The target was a DUF6894 family protein from Alphaproteobacteria, possibly a single domain of it: MALYFFDTNDGDIFMEDDVGTEYSDLALVKVDAATTLAEIARDAVSKSVRRELSVAVRDELGPVLLTRMMFETIVLRNA

The starting binder was a nanobody of 124 residues: QVQLQESGGGLVQAGGSLRLSCTVSGRIYGYSAAGWFRQAAGKGREFVAAMSWSSDSTYHTDSVKGRFTISKDSAKNTMYLQMNSLKPEDTAVYYCAHSPFGPYLLRNERGVNWGQGTQVTVSS

The predicted pose of the binder on its target:
Amino acid sequence: MALYFFDTNDGDIFMEDDVGTEYSDLALVKVDAATTLAEIARDAVSKSVRRELSVAVRDELGPVLLTRMMFETIVLRNA
Amino acid sequence: QVQLQESGGGLVQAGGSLRLSCTVSGRIYGYSAAGWFRQAAGKGREFVAAMSWSSDSTYHTDSVKGRFTISKDSAKNTMYLQMNSLKPEDTAVYYCAHSPFGPYLLRNERGVNWGQGTQVTVSS
Repeated sequence: MALYFFDTNDGDIFMEDDVGTEYSDLALVKVDAATTLAEIARDAVSKSVRRELSVAVRDELGPVLLTRMMFETIVLRNA
Repeated sequence: QVQLQESGGGLVQAGGSLRLSCTVSGRIYGYSAAGWFRQAAGKGREFVAAMSWSSDSTYHTDSVKGRFTISKDSAKNTMYLQMNSLKPEDTAVYYCAHSPFGPYLLRNERGVNWGQGTQVTVSS
């Protein structure tokens, strides 16, 4: 088991994880980070037309992985 | 560490209402969600409702849709479960749950901190 910290940025607010969650498998850490990113994106797309979002995972030794996404809505039809 | 204080359980007649409260103490960390699970005697713990602290998104299990409403008061770090039209099958211990992840991972019990539970009993 190892302790991983999931810092999130929704393009507006950075939220540091200073508690951590225990995992025995890095593959599940990747899945949970990506799932979190998807949930952040679902919340963000209704509030803006362009955002950069990320989940940065670290352990006690430092950075482990980064998952990130950018979305943009471009209106192509003028009224 | 996050600590959870539940209140509002009790005995109520079928058709009645209760409101459960859960106050989260300690530092909110990461992208966070809170919710409710319940466990009837002799059964497994089941998801009831969840919401994000960061958004207005809410989720309810099908059996409580239209009867239970989850809500929050972010200024008080408090989440509520309004339970209306209560039925005997709603009888259970209700647990407040908090996770640094979003509501989907909370529903799957990832990273969850649990409250002590509060008994809700619905009589015929």

The site on the target combined a helical face (including Asp32, Thr35, Glu39, Ile40, Arg42, Asp43 and Lys47), strand residues (including Phe6, Thr21 and Tyr23) and a loop running from Ile13 to Gly20. The binder's CDR1 reached the loop, Ile40 and Asp43, its CDR2 met Arg42 and Asp43, and its CDR3 lay across the strands and the helical face. Residues are numbered sequentially along each chain, without an antibody numbering scheme.

All structures and outcomes here were computed, and none was tested by experiment. Each round made substitutions in the working design, the best binder up to that point.

In round 1, with F101T and Y104W in CDR3, the binder was predicted to outbind the starting design. Phe101 had rested against the target's Phe6 and Thr21, whereas the smaller Thr101 met Phe6 and Asp17. Trp104 kept the backbone hydrogen bond to Glu39 and the contact with Thr35, and added a hydrogen bond to Asp32, a natural partner for an indole NH. The pose also shifted, bringing the binder's Gln1 onto the target's Asp18, so the gain could not be assigned to either substitution. Both were carried forward.

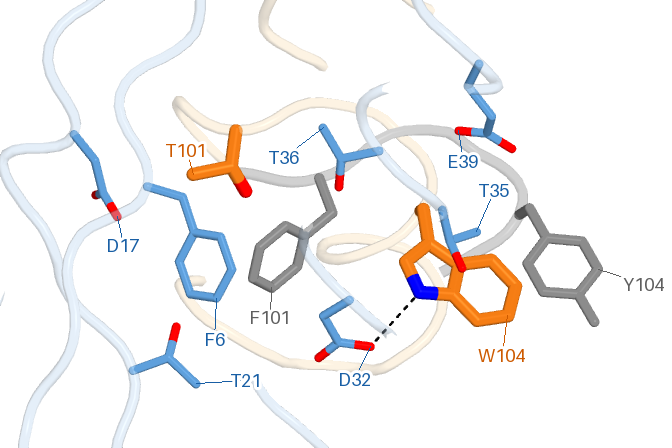
F101T and Y104W near the target's Phe6, Asp17, Asp32 and Glu39, with old side chains in gray, new ones in orange and target residues in blue. Each close-up shows one of several predicted models, with close polar atoms joined by dashes; the text follows the consensus of the predictions, so the two can differ.

In round 2, the binder bearing Y29I in CDR1 and G111S in CDR3 outperformed the working design in the prediction. Tyr29 had come to lie against the target's Ile13 and Met15, while Ile29 only grazed Ile13. Ser111 retained the glycine's backbone hydrogen bond to Thr21, gained bonds to Asp17 and Thr21, and nestled against Gly20. A small hydroxyl plausibly suited this polar spot, although the binder's Tyr31 also gained a hydrogen bond to the target's Glu39, and its Ser54 a backbone bond to Lys47. Both substitutions joined the working design.

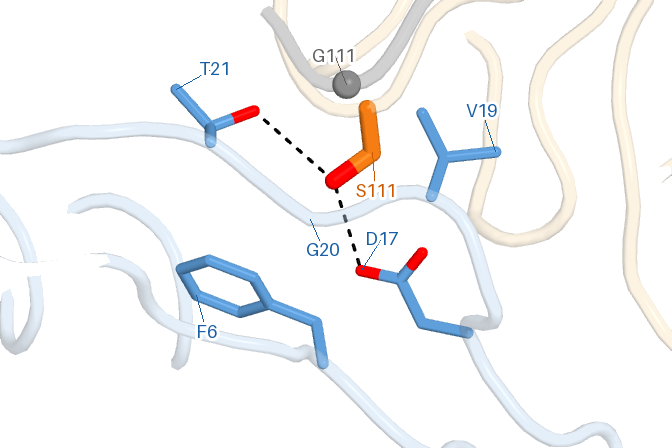
G111S beside the target's Asp17, Gly20 and Thr21.

In round 3, the predicted outcome of Y31N and S32V, both in CDR1, was a large loss of engagement. No reliable pose emerged, so only the former contacts could guide an explanation. Tyr31 had hydrogen-bonded to the target's Glu39 and leaned on Ile40, while Ser32 merely brushed Met15. Asparagine probably lacked the reach and surface of the ring. The working design was kept.

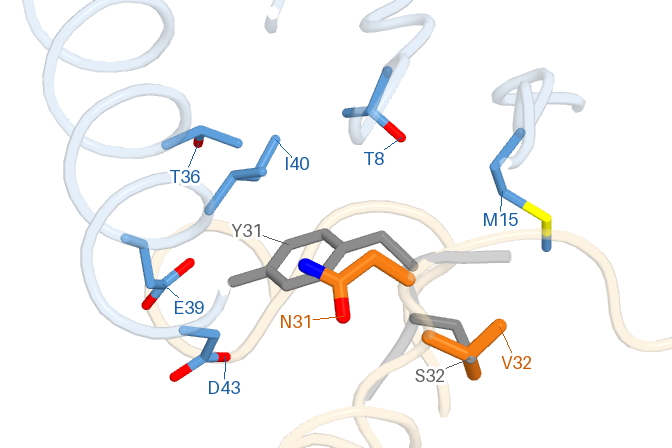
Y31N and S32V, overlaid on the earlier pose, near the target's Met15, Glu39 and Ile40.

With P100A and L105Q in CDR3, the binder of round 4 was predicted to fall far below the working design, and its placement was uncertain. Pro100 had fitted against the target's Met15, Asp17 and Val19, and Leu105 against Phe6 and Asp32. Alanine may have loosened a loop that proline stiffened, and glutamine put a polar amide where a hydrocarbon had met an aromatic ring. Neither was retained.

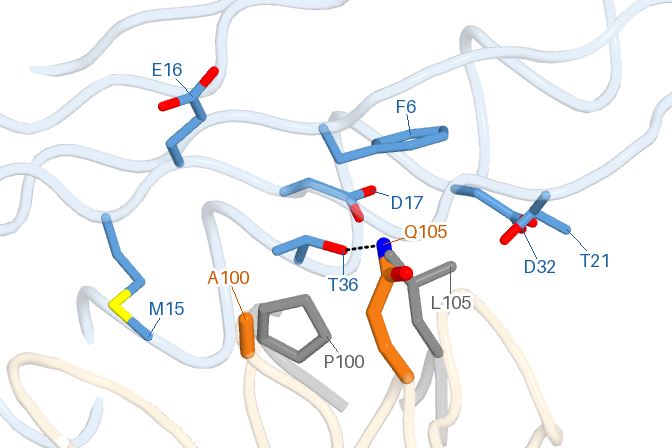
P100A and L105Q with the target's Phe6, Met15, Asp17 and Asp32.

Round 5's binder, bearing Y59G in CDR2 and L105V in CDR3, badly underperformed the working design in the model and had no dependable pose. Glycine removed the side chain that had hydrogen-bonded to the target's Arg42. Valine preserved the hydrophobic character of Leu105 but may have been too short to reach Phe6. The pair was discarded.

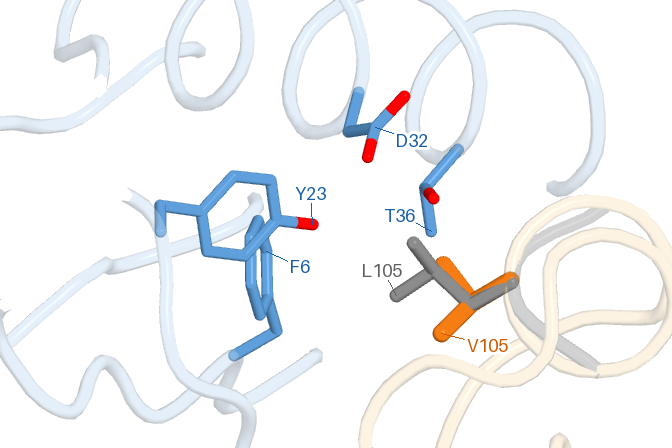
L105V, placed on the earlier pose, near the target's Phe6 and Asp32.

For S57N in CDR2 and S111D in CDR3, tried in round 6, the computed outcome was a steep loss, with the complex left unresolved. Ser57 had hydrogen-bonded to the target's Asp43, and Ser111 to Asp17 and Thr21. Asparagine could still donate a bond, though with different geometry. Aspartate would have faced the negative charge of Asp17, making it the likelier culprit. Both serines stayed.

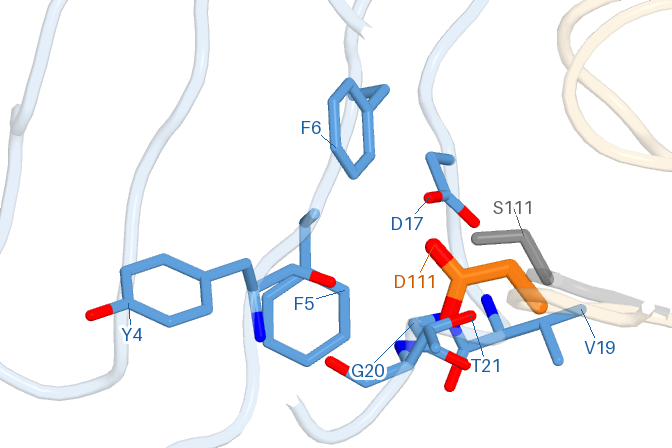
S111D, superposed on the earlier pose, beside the target's Asp17, Gly20 and Thr21.

With Y31F in CDR1 and P100Y in CDR3, the binder of round 7 was expected to bind much more weakly than the working design and could not be placed with confidence. Phenylalanine kept the ring of Tyr31 but lacked a hydroxyl to offer the target's Glu39. Tyrosine at position 100 may have crowded Met15, Asp17 and Val19, where the compact proline had sat. Either could have accounted for the result, and both were dropped.

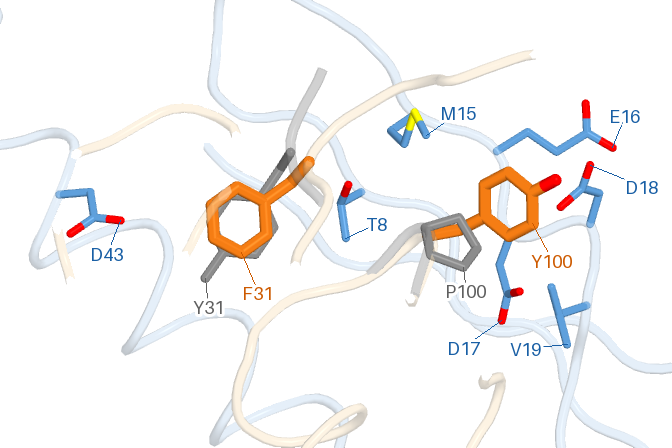
Y31F and P100Y, set on the earlier pose, with the target's Met15, Asp17, Val19 and Asp43.

In round 8, the binder bearing W104S and S111Y in CDR3 was predicted to perform far worse than the working design, without a trustworthy pose. Serine gave up the broad ring with which Trp104 had covered the target's Thr35 and reached Asp32. Tyrosine kept a hydroxyl at position 111, but probably held it too far out for Asp17 and Thr21. The working design stood.

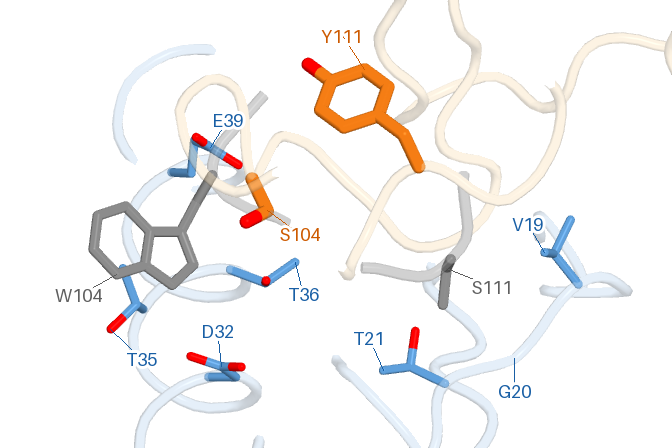
W104S and S111Y, laid over the earlier pose, near the target's Thr21, Asp32 and Thr35.

The modelled outcome of round 9, G30V in CDR1 with S54Q in CDR2, was a severe loss that left the binding geometry undefined. Gly30 had only skimmed the target's Ile13 and Met15, and Ser54 had bonded to Lys47 through its backbone, which glutamine could also do. These contacts did not explain the loss, though valine may have disfavored a loop shape open to glycine. Neither was adopted.

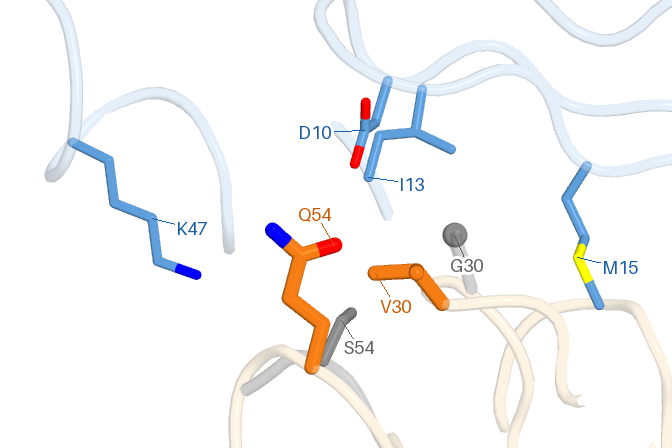
G30V and S54Q, shown on the earlier pose, with the target's Ile13, Met15 and Lys47.

With S54D in CDR2 and P103H in CDR3, round 10's binder was predicted to lag far behind the working design, and no convincing complex formed. Aspartate might have complemented the target's Lys47, but it added negative charge against a largely acidic site. Histidine replaced a proline that had rested on Glu39 and may have shaped the loop ahead of the binder's Trp104. Both were set aside.

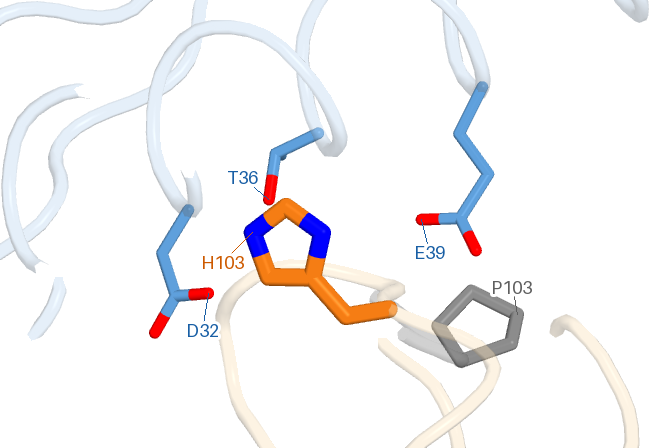
P103H, overlaid on the earlier pose, beside the target's Asp32, Thr36 and Glu39.

The binder bearing Y59W in CDR2 and L105I in CDR3 fared much worse than the working design in round 11's prediction, again with an uncertain pose. Although both substitutions were conservative, tryptophan lacked the hydroxyl with which Tyr59 could accept a hydrogen bond from the target's Arg42. Isoleucine, like valine, branches close to the backbone and may have fitted poorly against Phe6 and Asp32. The pair was rejected.

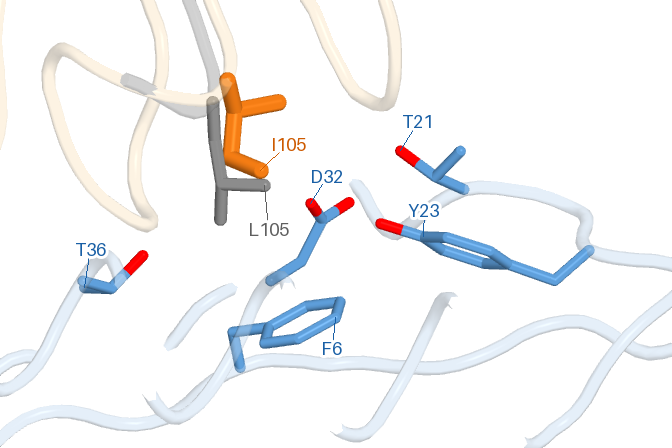
L105I, placed on the earlier pose, near the target's Phe6, Tyr23 and Asp32.

In round 12, the computed outcome of Y31V in CDR1 and V112E in CDR3 was a large loss, with no settled placement. Valine could not reproduce the hydrogen bond from Tyr31 to the target's Glu39. Val112 had made only glancing contact with Val19, but glutamate there may have been repelled by the acidic residues of that target loop. The working design was unchanged.

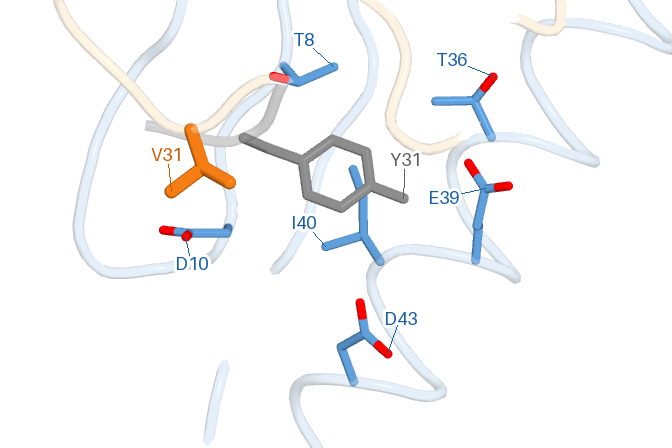
Y31V, superposed on the earlier pose, with the target's Glu39, Ile40 and Asp43.

With R110I and S111G in CDR3, the binder of round 13 was predicted to underperform the working design greatly, and its pose was unreliable. Arg110 had formed a salt bridge with the target's Asp32 while lying along Thr21 and Tyr23, and isoleucine offered neither that charge nor that length. Glycine removed the hydroxyl that had served Asp17 and Thr21. Since earlier designs had docked with Gly111, the missing arginine was the stronger suspect. Neither substitution was kept.

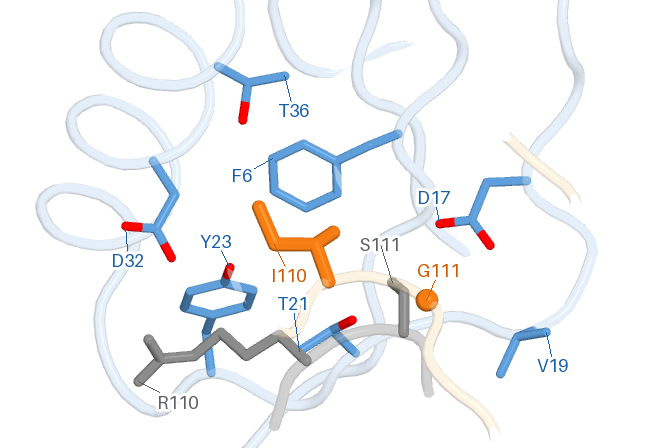
R110I and S111G near the target's Asp17, Thr21, Tyr23 and Asp32.

In round 14, the binder bearing L105F and S111G in CDR3 underperformed the working design in the model. Phe105 met the target's Phe6 and Asp32 as leucine had. Gly111 held the backbone bond to Thr21 but lost the serine's other contacts with Asp17, Gly20 and Thr21, and the binder's Thr101 moved from Asp17 to Phe6. The absent hydroxyl seemed the simplest explanation, and the variant was not carried forward.

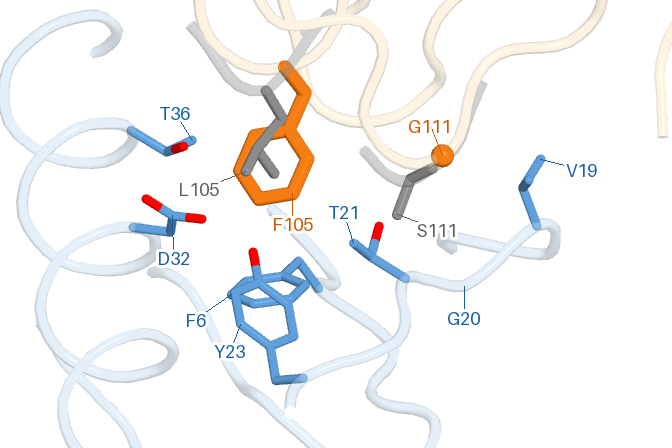
L105F and S111G with the target's Phe6, Gly20, Thr21 and Asp32.

The predicted outcome of I29V and G30R in CDR1, in round 15, was a large loss of engagement. Val29 settled against the target's Met15, and Arg30 replaced the glycine's faint contacts with a salt bridge to Asp12. However, Arg30 also approached the like charge of the target's Arg51, and the binder's Tyr31 lost its hold on Glu39. The new bridge apparently could not offset these costs, and the working design remained.

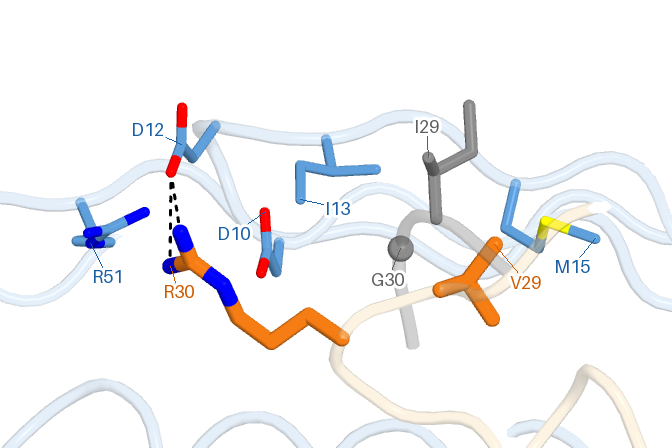
I29V and G30R near the target's Asp12, Ile13, Met15 and Arg51.

With W104Y and L105F in CDR3, the binder of round 16 was predicted to roughly match the working design. Tyr104 preserved the tryptophan's hydrogen bond to the target's Asp32, its contact with Thr35 and its backbone bond to Glu39. Phe105 again met Phe6 and Asp32. Both positions thus seemed to tolerate these aromatic alternatives, which pointed further toward S111G as the cause of the loss in round 14. With no gain, the working design was retained.

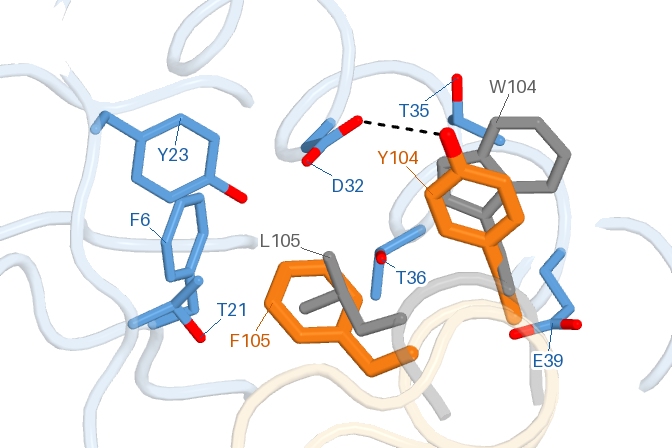
W104Y and L105F beside the target's Phe6, Asp32, Thr35 and Glu39.

The binder bearing G102T and N113Q in CDR3 performed far below the working design in round 17's prediction. Gly102 had scarcely reached the target's Glu39, whereas Thr102 hydrogen-bonded to it and pressed against Thr36 and Ile40. Gln113 made fuller contact with Val19 than asparagine had. Yet the binder's Tyr31 lost Glu39, and its Ser55 no longer rested against Asp43, suggesting that threonine had intruded on space its neighbors needed. Both substitutions were dropped.

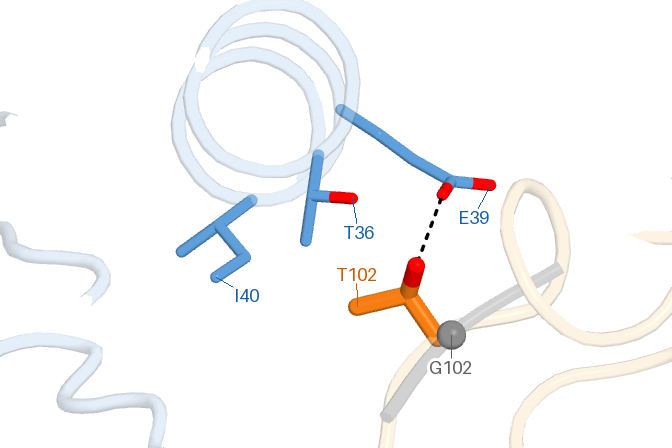
G102T against the target's Thr36, Glu39 and Ile40.

For I29F in CDR1 and S52N in CDR2, in round 18, the computed outcome was a heavy loss with no credible pose. Ile29 had only grazed the target's Ile13, and Ser52 had been just within reach of Asp43, so the contacts explained little. Tyrosine had been accommodated at position 29 earlier, which argued against ring size alone. Asparagine may instead have disturbed the CDR2 serines around Asp43. Neither was adopted.

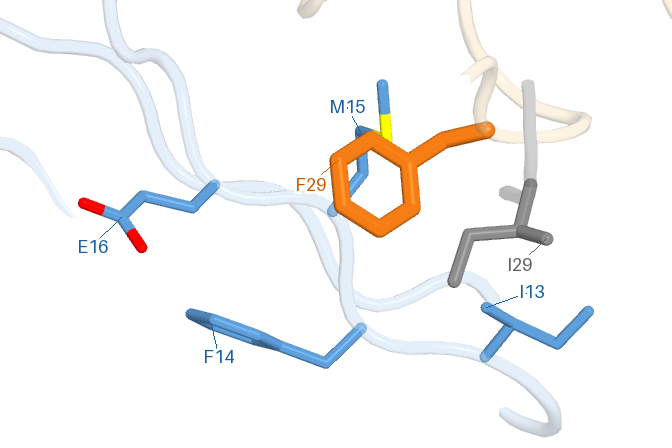
I29F, set on the earlier pose, near the target's Ile13, Phe14 and Met15.

With Y31R in CDR1 and S111R in CDR3, the binder of round 19 was predicted to bind far less well than the working design and could not be reliably positioned. Arginine might have seemed a good partner for the target's Glu39 and Asp17. However, it replaced a flat ring lying on Ile40 and a small serine tucked against Gly20, so shape probably mattered more than complementary charge. The pair was discarded.

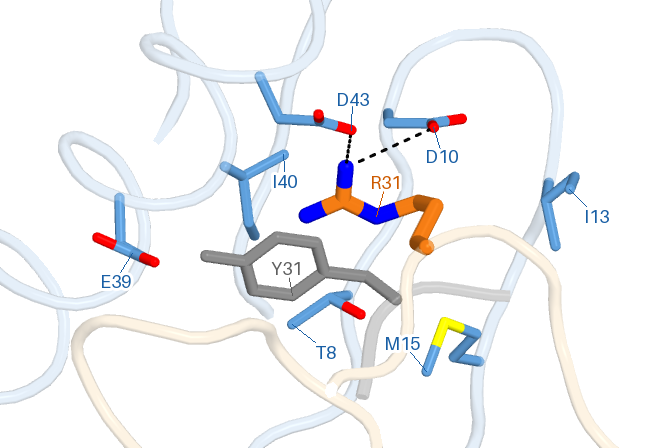
Y31R with the target's Glu39, Ile40 and Asp43.

The best design overall was that of round 2, carrying Y29I, F101T, Y104W and G111S. It was predicted to bind far better than the starting nanobody, with a confidently modelled interface.

Its sequence was: QVQLQESGGGLVQAGGSLRLSCTVSGRIIGYSAAGWFRQAAGKGREFVAAMSWSSDSTYHTDSVKGRFTISKDSAKNTMYLQMNSLKPEDTAVYYCAHSPTGPWLLRNERSVNWGQGTQVTVSS

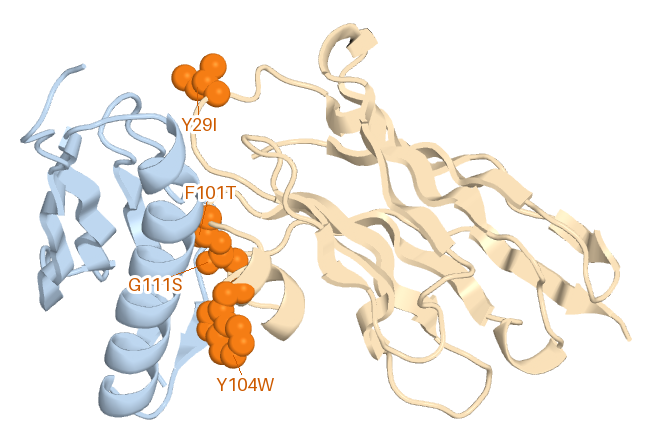
The whole final complex, with the target in pale blue, the binder in pale orange and side chains that differ from the start as orange spheres.

Because substitutions came in pairs, the preferences of individual positions remained inferences. The predictions favored an interface centered on CDR3, with an aromatic hydrogen-bond donor, tryptophan or tyrosine, at binder position 104 for the target's Asp32 and Thr35, and leucine or phenylalanine at 105 against Phe6. They also favored arginine at 110 to pair with Asp32, and serine at 111 for Asp17 and Thr21. Outside CDR3, the favored binder residues were Tyr31 against the target's Glu39 and Ile40, Ser55 and Ser57 at Asp43, and Tyr59 at Arg42, with Gln1 of the framework meeting Asp18.

The predictions disfavored variants that replaced the binder's Tyr31, gave up Pro100 or Pro103, enlarged Gly30 or Gly102, or put a polar or beta-branched side chain at 105. Bulk or charge at 111 also fared poorly, as did added negative charge facing this acidic surface. In the models, the target rewarded well-placed hydrogen-bond donors and closely fitting nonpolar surfaces, and a new contact brought no net benefit when established ones, such as that of the binder's Tyr31 with Glu39, were lost.